Editing a minibinder against an alpha/beta fold hydrolase

An exposed protein strand poses a double chemical problem. Its backbone needs hydrogen-bond partners, while its oily side chains need shelter from water. The site studied here, on an alpha/beta fold hydrolase from Streptomycetaceae, presented such a strand amid largely nonpolar helices and loops. All structures and binding outcomes below were computed, and none was checked by experiment.

Target sequence: MPFITTKDGTEIFYKDWGSGQPIVFSHGWPLTADAWDPQLNFVADNGFRGIAHDRRGGGRSGQSWEGNNLDTYADDLASLVEALDLRDVILVGHSTGGGEVARYIGRHGTGRVAKAVLLSAIPPLMLKTGANPEGLPIEVFDGIRAGVA

Starting binder, 78 residues: SDKPGFYYVFIELFDFKDGPSRKLFIARVDRDKNGRVSARFVYADDPDSVRLRVDKDGQVYVVVPINPPVELPIPAQQ

In the starting model, the binder's first strand and following loop, from Tyr8 to Phe16, paired with the target's backbone between Ile122 and Ala114. Binder residues 66 to 77 ran across neighboring strands and a helix. Each round edited the running best, initially this design.

Round 1. Binder tyrosine 43 to phenylalanine, set against the running best, gave a predicted tie. The tyrosine, on the third strand, had no steady target contact, whereas the phenylalanine rested against the target's Arg145. Removing the hydroxyl made the ring more nonpolar, but the new contact apparently added little, and the edit was dropped.

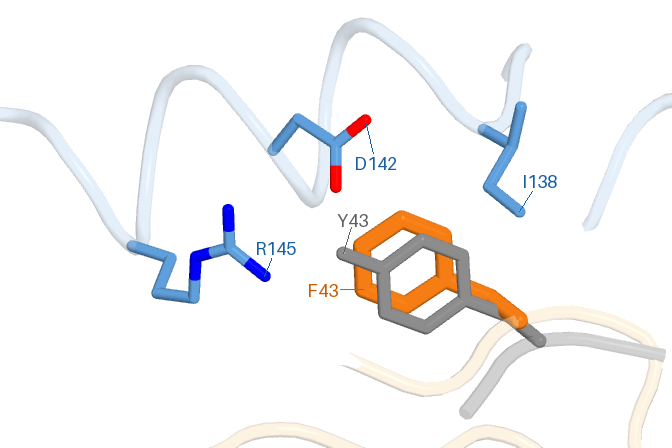
Tyrosine 43 to phenylalanine near target Ile138, Asp142 and Arg145, with the old side chain gray, the new one orange and target residues blue. In every panel, a dashed line is a polar contact in that particular model; the text counts only contacts that most of the models share.

Round 2. When binder lysine 3 to tyrosine and glutamate 12 to alanine were introduced, predicted binding held steady. Loop position 3 made no lasting contact in either form. On the first strand, Ala12 preserved the backbone hydrogen bond to target Leu118 and also packed against it, while binder Tyr7 and Pro73 lost contacts. Neither edit was kept.

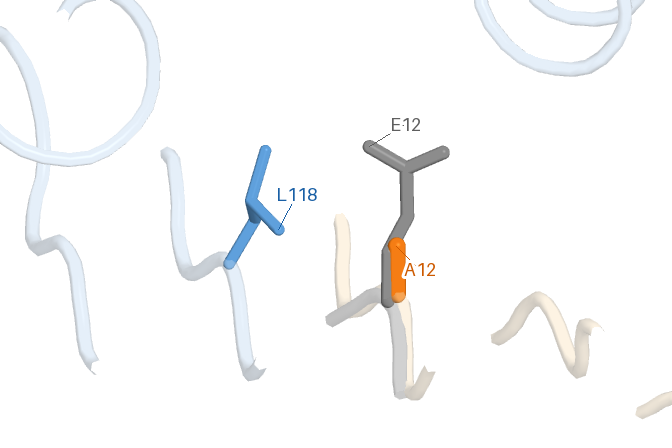
Glutamate 12 to alanine beside target Leu118.

Round 3. The binder was changed by glutamate 12 to glycine, with no net effect on predicted binding. Even without a side chain, this position held its backbone hydrogen bond to target Leu118. Together with the alanine result, this suggested that the backbone did the work here. Glutamate stayed.

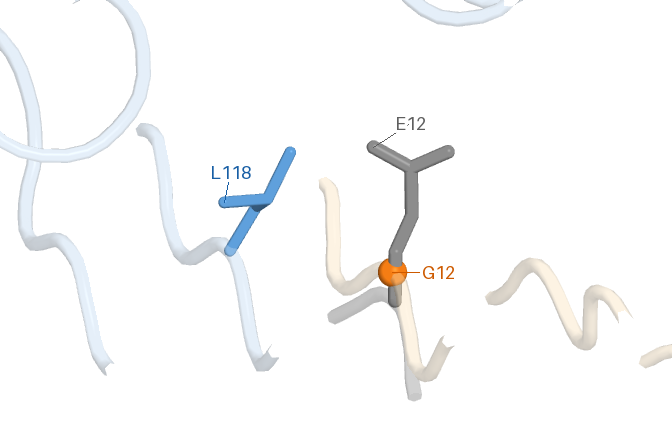
Glutamate 12 to glycine beside target Leu118.

Round 4. The sequence containing binder phenylalanine 16 to valine and leucine 72 to phenylalanine was predicted to bind far more loosely. Phe16, in the loop after the first strand, had nestled among target Ile105, Thr110 and residues 113 to 116. The shorter valine kept the backbone bond to Ala114 but no longer packed against Ile105, Lys115 or Ala116. On the sixth strand, Leu72 had covered target Val92, Val117 and Leu119; phenylalanine retained Val92 and reached Phe25 but gave up the others. Either change in shape could have spoiled the fit, and both were discarded.

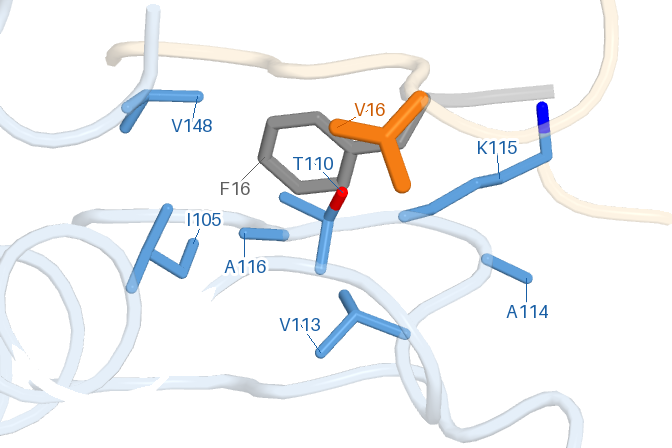
Phenylalanine 16 to valine among target Ile105, Thr110, Val113, Ala114, Lys115 and Ala116.

Round 5. Binder lysine 3 to glutamine seemed not to matter for predicted binding. Neither residue engaged the target steadily from this loop. Elsewhere, binder Arg22 formed a salt bridge with target Asp142 and binder Ile26 met target Ile138, without evident benefit. The running best stood.

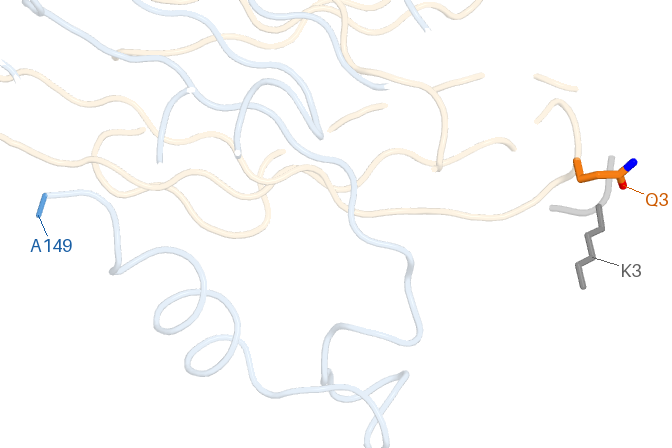
Lysine 3 to glutamine near target Ala149.

Round 6. Binder tyrosine 7 to histidine and leucine 72 to alanine left a far weaker predicted binder. Histidine lost the first-strand tyrosine's packing against target Ala121. Alanine only grazed target Leu119, where leucine had covered Val92, Val117 and Leu119. The pose shifted, and nearby binder residues let go of target Phe42 and Gln39. Both variants that replaced Leu72 had now fared badly, suggesting that leucine suited this oily patch, although each carried a second edit. The pair was rejected.

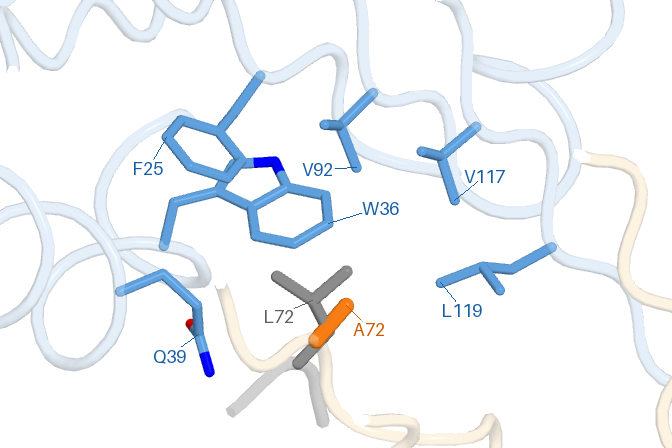
Leucine 72 to alanine near target Phe25, Val92, Val117 and Leu119.

Round 7. Binder aspartate 57 to lysine and isoleucine 74 to leucine, compared with the running best, gave the predicted advantage to the variant. Loop position 57 reversed its charge but had no steady target contact before or after. On the sixth strand, Ile74 had brushed target His94, and leucine, which branches farther from the backbone, brushed Leu119 as well. Binder Pro68 and Val70 traded packing on target Phe42 for Phe48, and binder Leu24 gained target Ile138. The fit may have improved through these small adjustments, but neither edit could be credited alone. Both were carried forward.

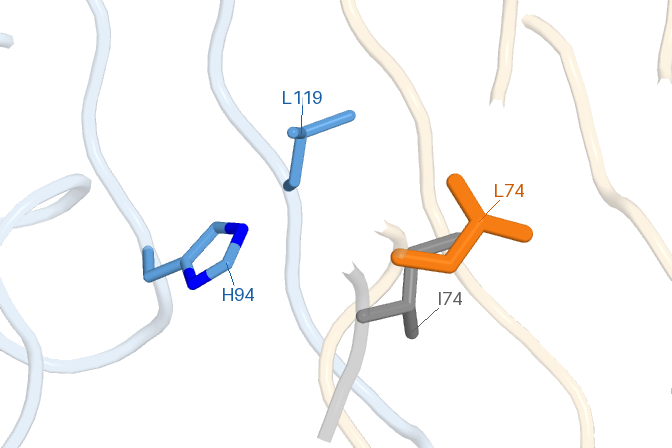
Isoleucine 74 to leucine beside target His94 and Leu119.

Round 8. Introducing binder asparagine 67 to phenylalanine brought looser predicted binding. This fifth-strand position only skimmed target Phe48 with either side chain, so the ring added oily surface without finding a snug place for it. Binder Leu24 lost target Ile138, while binder Phe10 gained target Arg145. These contacts did not clearly explain the decline. Asparagine was retained.

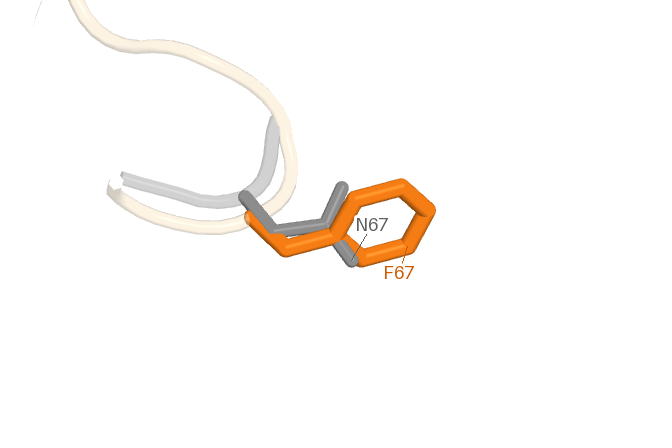
Asparagine 67 to phenylalanine, with no target residue close enough to be drawn.

Round 9. The binder was altered by phenylalanine 6 to isoleucine and glutamine 77 to asparagine, and no net change in predicted binding followed. At the start of the first strand, packing against target Pro124 dwindled to a light touch. In the tail, glutamine had grazed target Ala121, Pro123 and Pro124, while the shorter asparagine grazed only Pro123. These contacts appeared to bear little load. Neither edit was adopted.

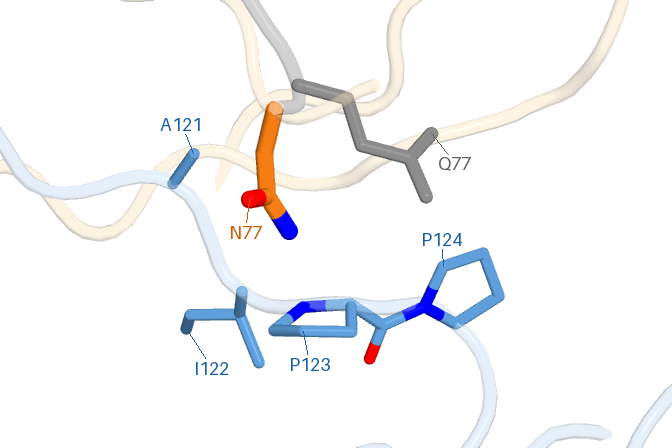
Glutamine 77 to asparagine near target Ala121, Ile122, Pro123 and Pro124.

Round 10. The sequence with binder phenylalanine 10 to methionine and leucine 74 to methionine bound more loosely in the prediction. From the first strand, Phe10 had packed against target Ile122, Ile138 and Phe141. Methionine kept Ile122 and the backbone bond to Ser120 but lost the other partners, plausibly because a slender chain covers less than a broad ring. Met74 also lost leucine's light contact with target Leu119, so the cost may have been shared. Both edits were dropped.

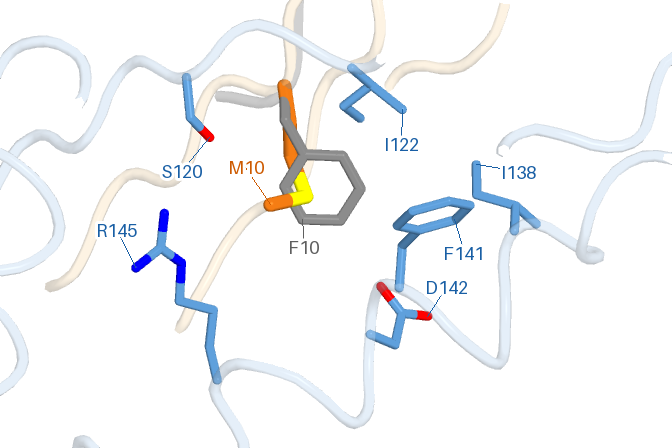
Phenylalanine 10 to methionine near target Ser120, Ile122, Ile138 and Phe141.

Round 11. Binder isoleucine 66 to methionine and glutamate 71 to methionine appeared to make no difference to predicted binding. On the fifth strand, position 66 kept target Ile90 and exchanged Phe48 for Lys115, whose side chain has a nonpolar stem. On the sixth, Met71 lightly touched target Phe42 as well as the Gln39 that glutamate had grazed. The exchanges seemed roughly even, and the running best remained.

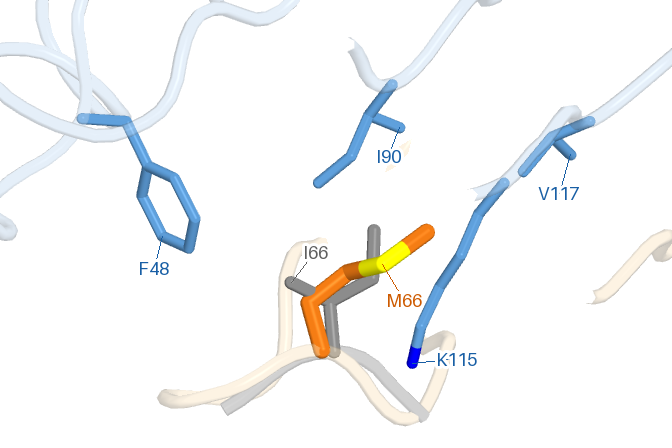
Isoleucine 66 to methionine among target Phe48, Ile90, Lys115 and Val117.

Round 12. Binder proline 69 to lysine left a stronger predicted binder. The proline, in the loop before the sixth strand, had only brushed target Phe42, and lysine made no steady contact at all. The pose shifted, however: binder Ile26 gained target Phe141, Val62 gained Leu119 and Asp15 packed against Lys115, while Pro68 left target Asn46 and Phe48. Binder Leu74 now covered target Val92, Val117 and Leu119, with Leu72 moving over to Phe25, Gln39, Phe42 and Val43. Proline restricts backbone geometry, so its removal may have let this segment settle differently. The edit was carried forward.

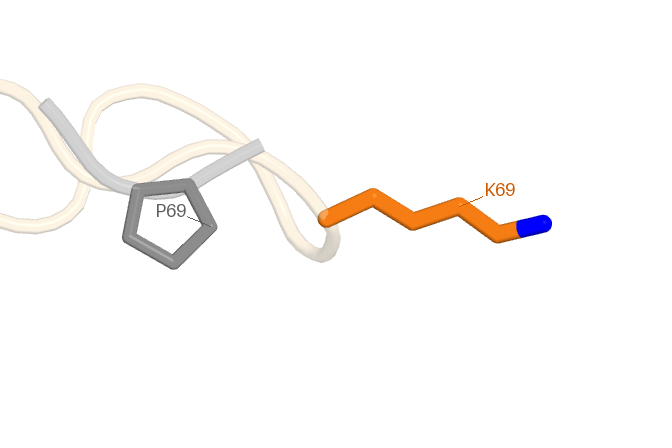
Proline 69 to lysine, with the old binder laid onto the new pose and no target residue close enough to be drawn.

Round 13. Binder glutamine 77 to isoleucine versus the running best came out level in predicted binding. Both side chains made only glancing contact with target His94 and Ala121. A nonpolar residue presumably gained little at a tail position that buried so little surface. Glutamine stayed.

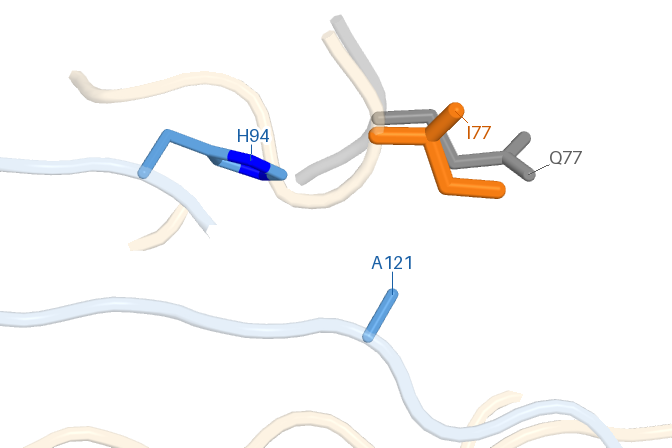
Glutamine 77 to isoleucine beside target His94 and Ala121.

Round 14. With binder leucine 24 to glutamine and glutamate 71 to leucine introduced, predicted binding was far looser. Leu24, on the second strand, had lain against target Arg145; glutamine instead met Ile138 and hydrogen-bonded to Asp142. Position 71 exchanged a slight touch on target Phe42 for a backbone hydrogen bond to Gln39. The pose shifted, pulling binder Val62 and Val64 off target Leu119 and Val117. Binder Glu12 gained a salt bridge to target Arg145 but also approached the like-charged Asp142. The new polar contacts apparently could not repay the lost packing. Both edits were rejected, their separate effects unknown.

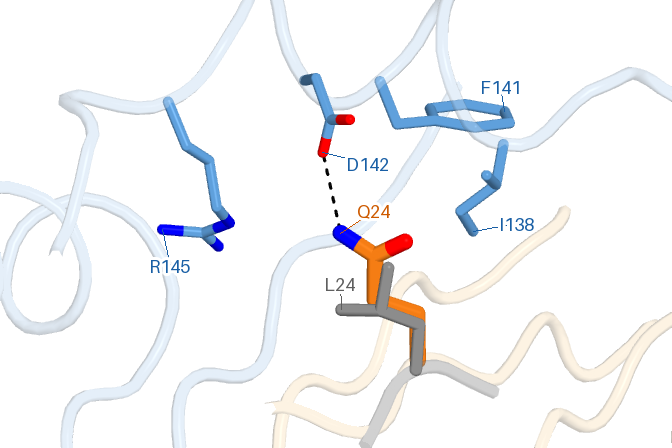
Leucine 24 to glutamine near target Ile138, Phe141, Asp142 and Arg145.

Round 15. The binder was changed by asparagine 67 to methionine and glutamine 78 to leucine, and predicted binding was impaired. Position 67 moved from target Phe48 to Ile23 and Ile90. The terminal Gln78 had sat among target His27, Leu31, Ala35, Trp36 and His94, hydrogen-bonding to the backbone of Gly28. Leucine, whose side chain cannot form such a bond, held no steady contact. Losing that anchor was a plausible cause, though replacing Asn67 had also hurt in round 8. Neither edit was kept.

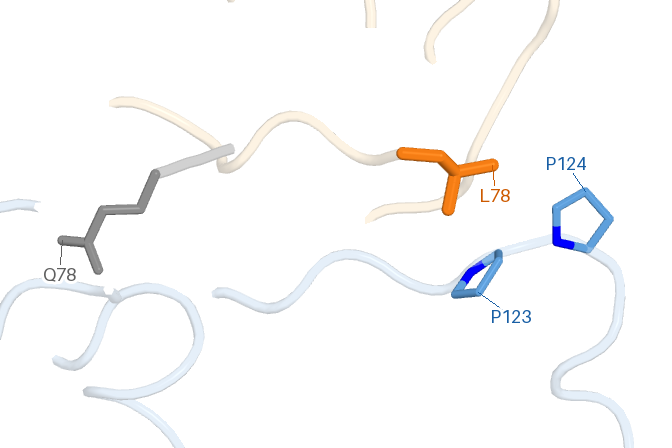
Glutamine 78 to leucine near target Pro123 and Pro124, with the old binder laid onto the new pose.

Round 16. The sequence containing binder proline 73 to tryptophan was predicted to bind about as tightly as before. This sixth-strand position kept its backbone hydrogen bond to target Gln39, but the large ring lost proline's packing against Phe42, and neighboring Leu72 lost target Phe42 and Val43. The contacts did not explain why these losses were tolerated. Proline was retained.

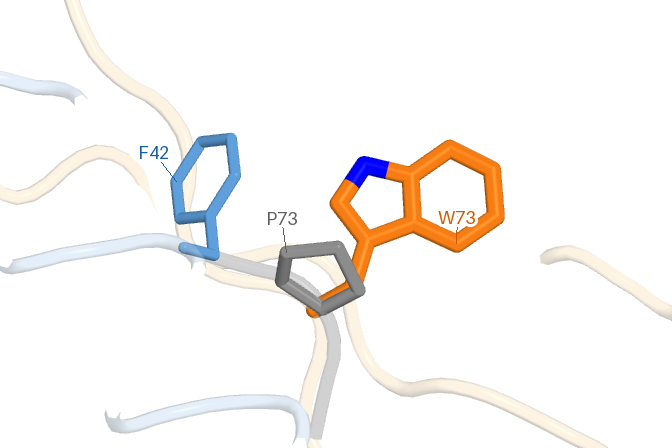
Proline 73 to tryptophan beside target Phe42.

The best design overall was the one from round 12, carrying aspartate 57 to lysine, proline 69 to lysine and isoleucine 74 to leucine. Its predicted binding was far better than that of the start, and its interface was modelled with confidence.

Final binder: SDKPGFYYVFIELFDFKDGPSRKLFIARVDRDKNGRVSARFVYADDPDSVRLRVDKKGQVYVVVPINPKVELPLPAQQ

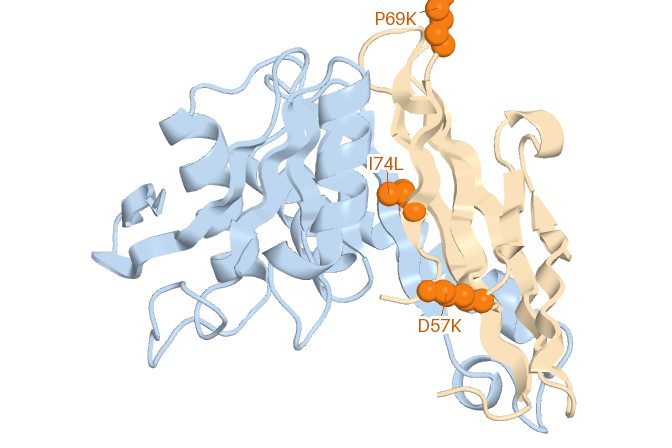
The whole final complex, with the target pale blue, the binder pale orange and side chains that differ from the start shown as orange spheres.

For this target, the predictions favored a binder strand paired backbone to backbone with the target's Ala114 to Ile122, flanked by well-fitted nonpolar side chains. The better designs kept aromatic rings at binder position 16, near target Ile105, and position 10, near target Ile122 and Phe141. Binder Leu74, Val62 and Val64 covered the patch formed by target Val92, Val117 and Leu119, while Leu72 packed against target Phe25 and Phe42, and Leu24 against target Arg145. Polar anchors included binder Lys17, paired with target Asp88, and Gln78, bonded to target Gly28. Much of the evidence for these side chains came from paired edits or from the modelled contacts alone.

The predictions also favored lysine over proline at binder position 69, and Lys57 together with Leu74, while positions 3, 12 and 77 tolerated the changes tried. They argued against phenylalanine at position 67 and, less directly, against shrinking the rings at 10 and 16, replacing Leu72, making position 24 polar or removing the amide of Gln78.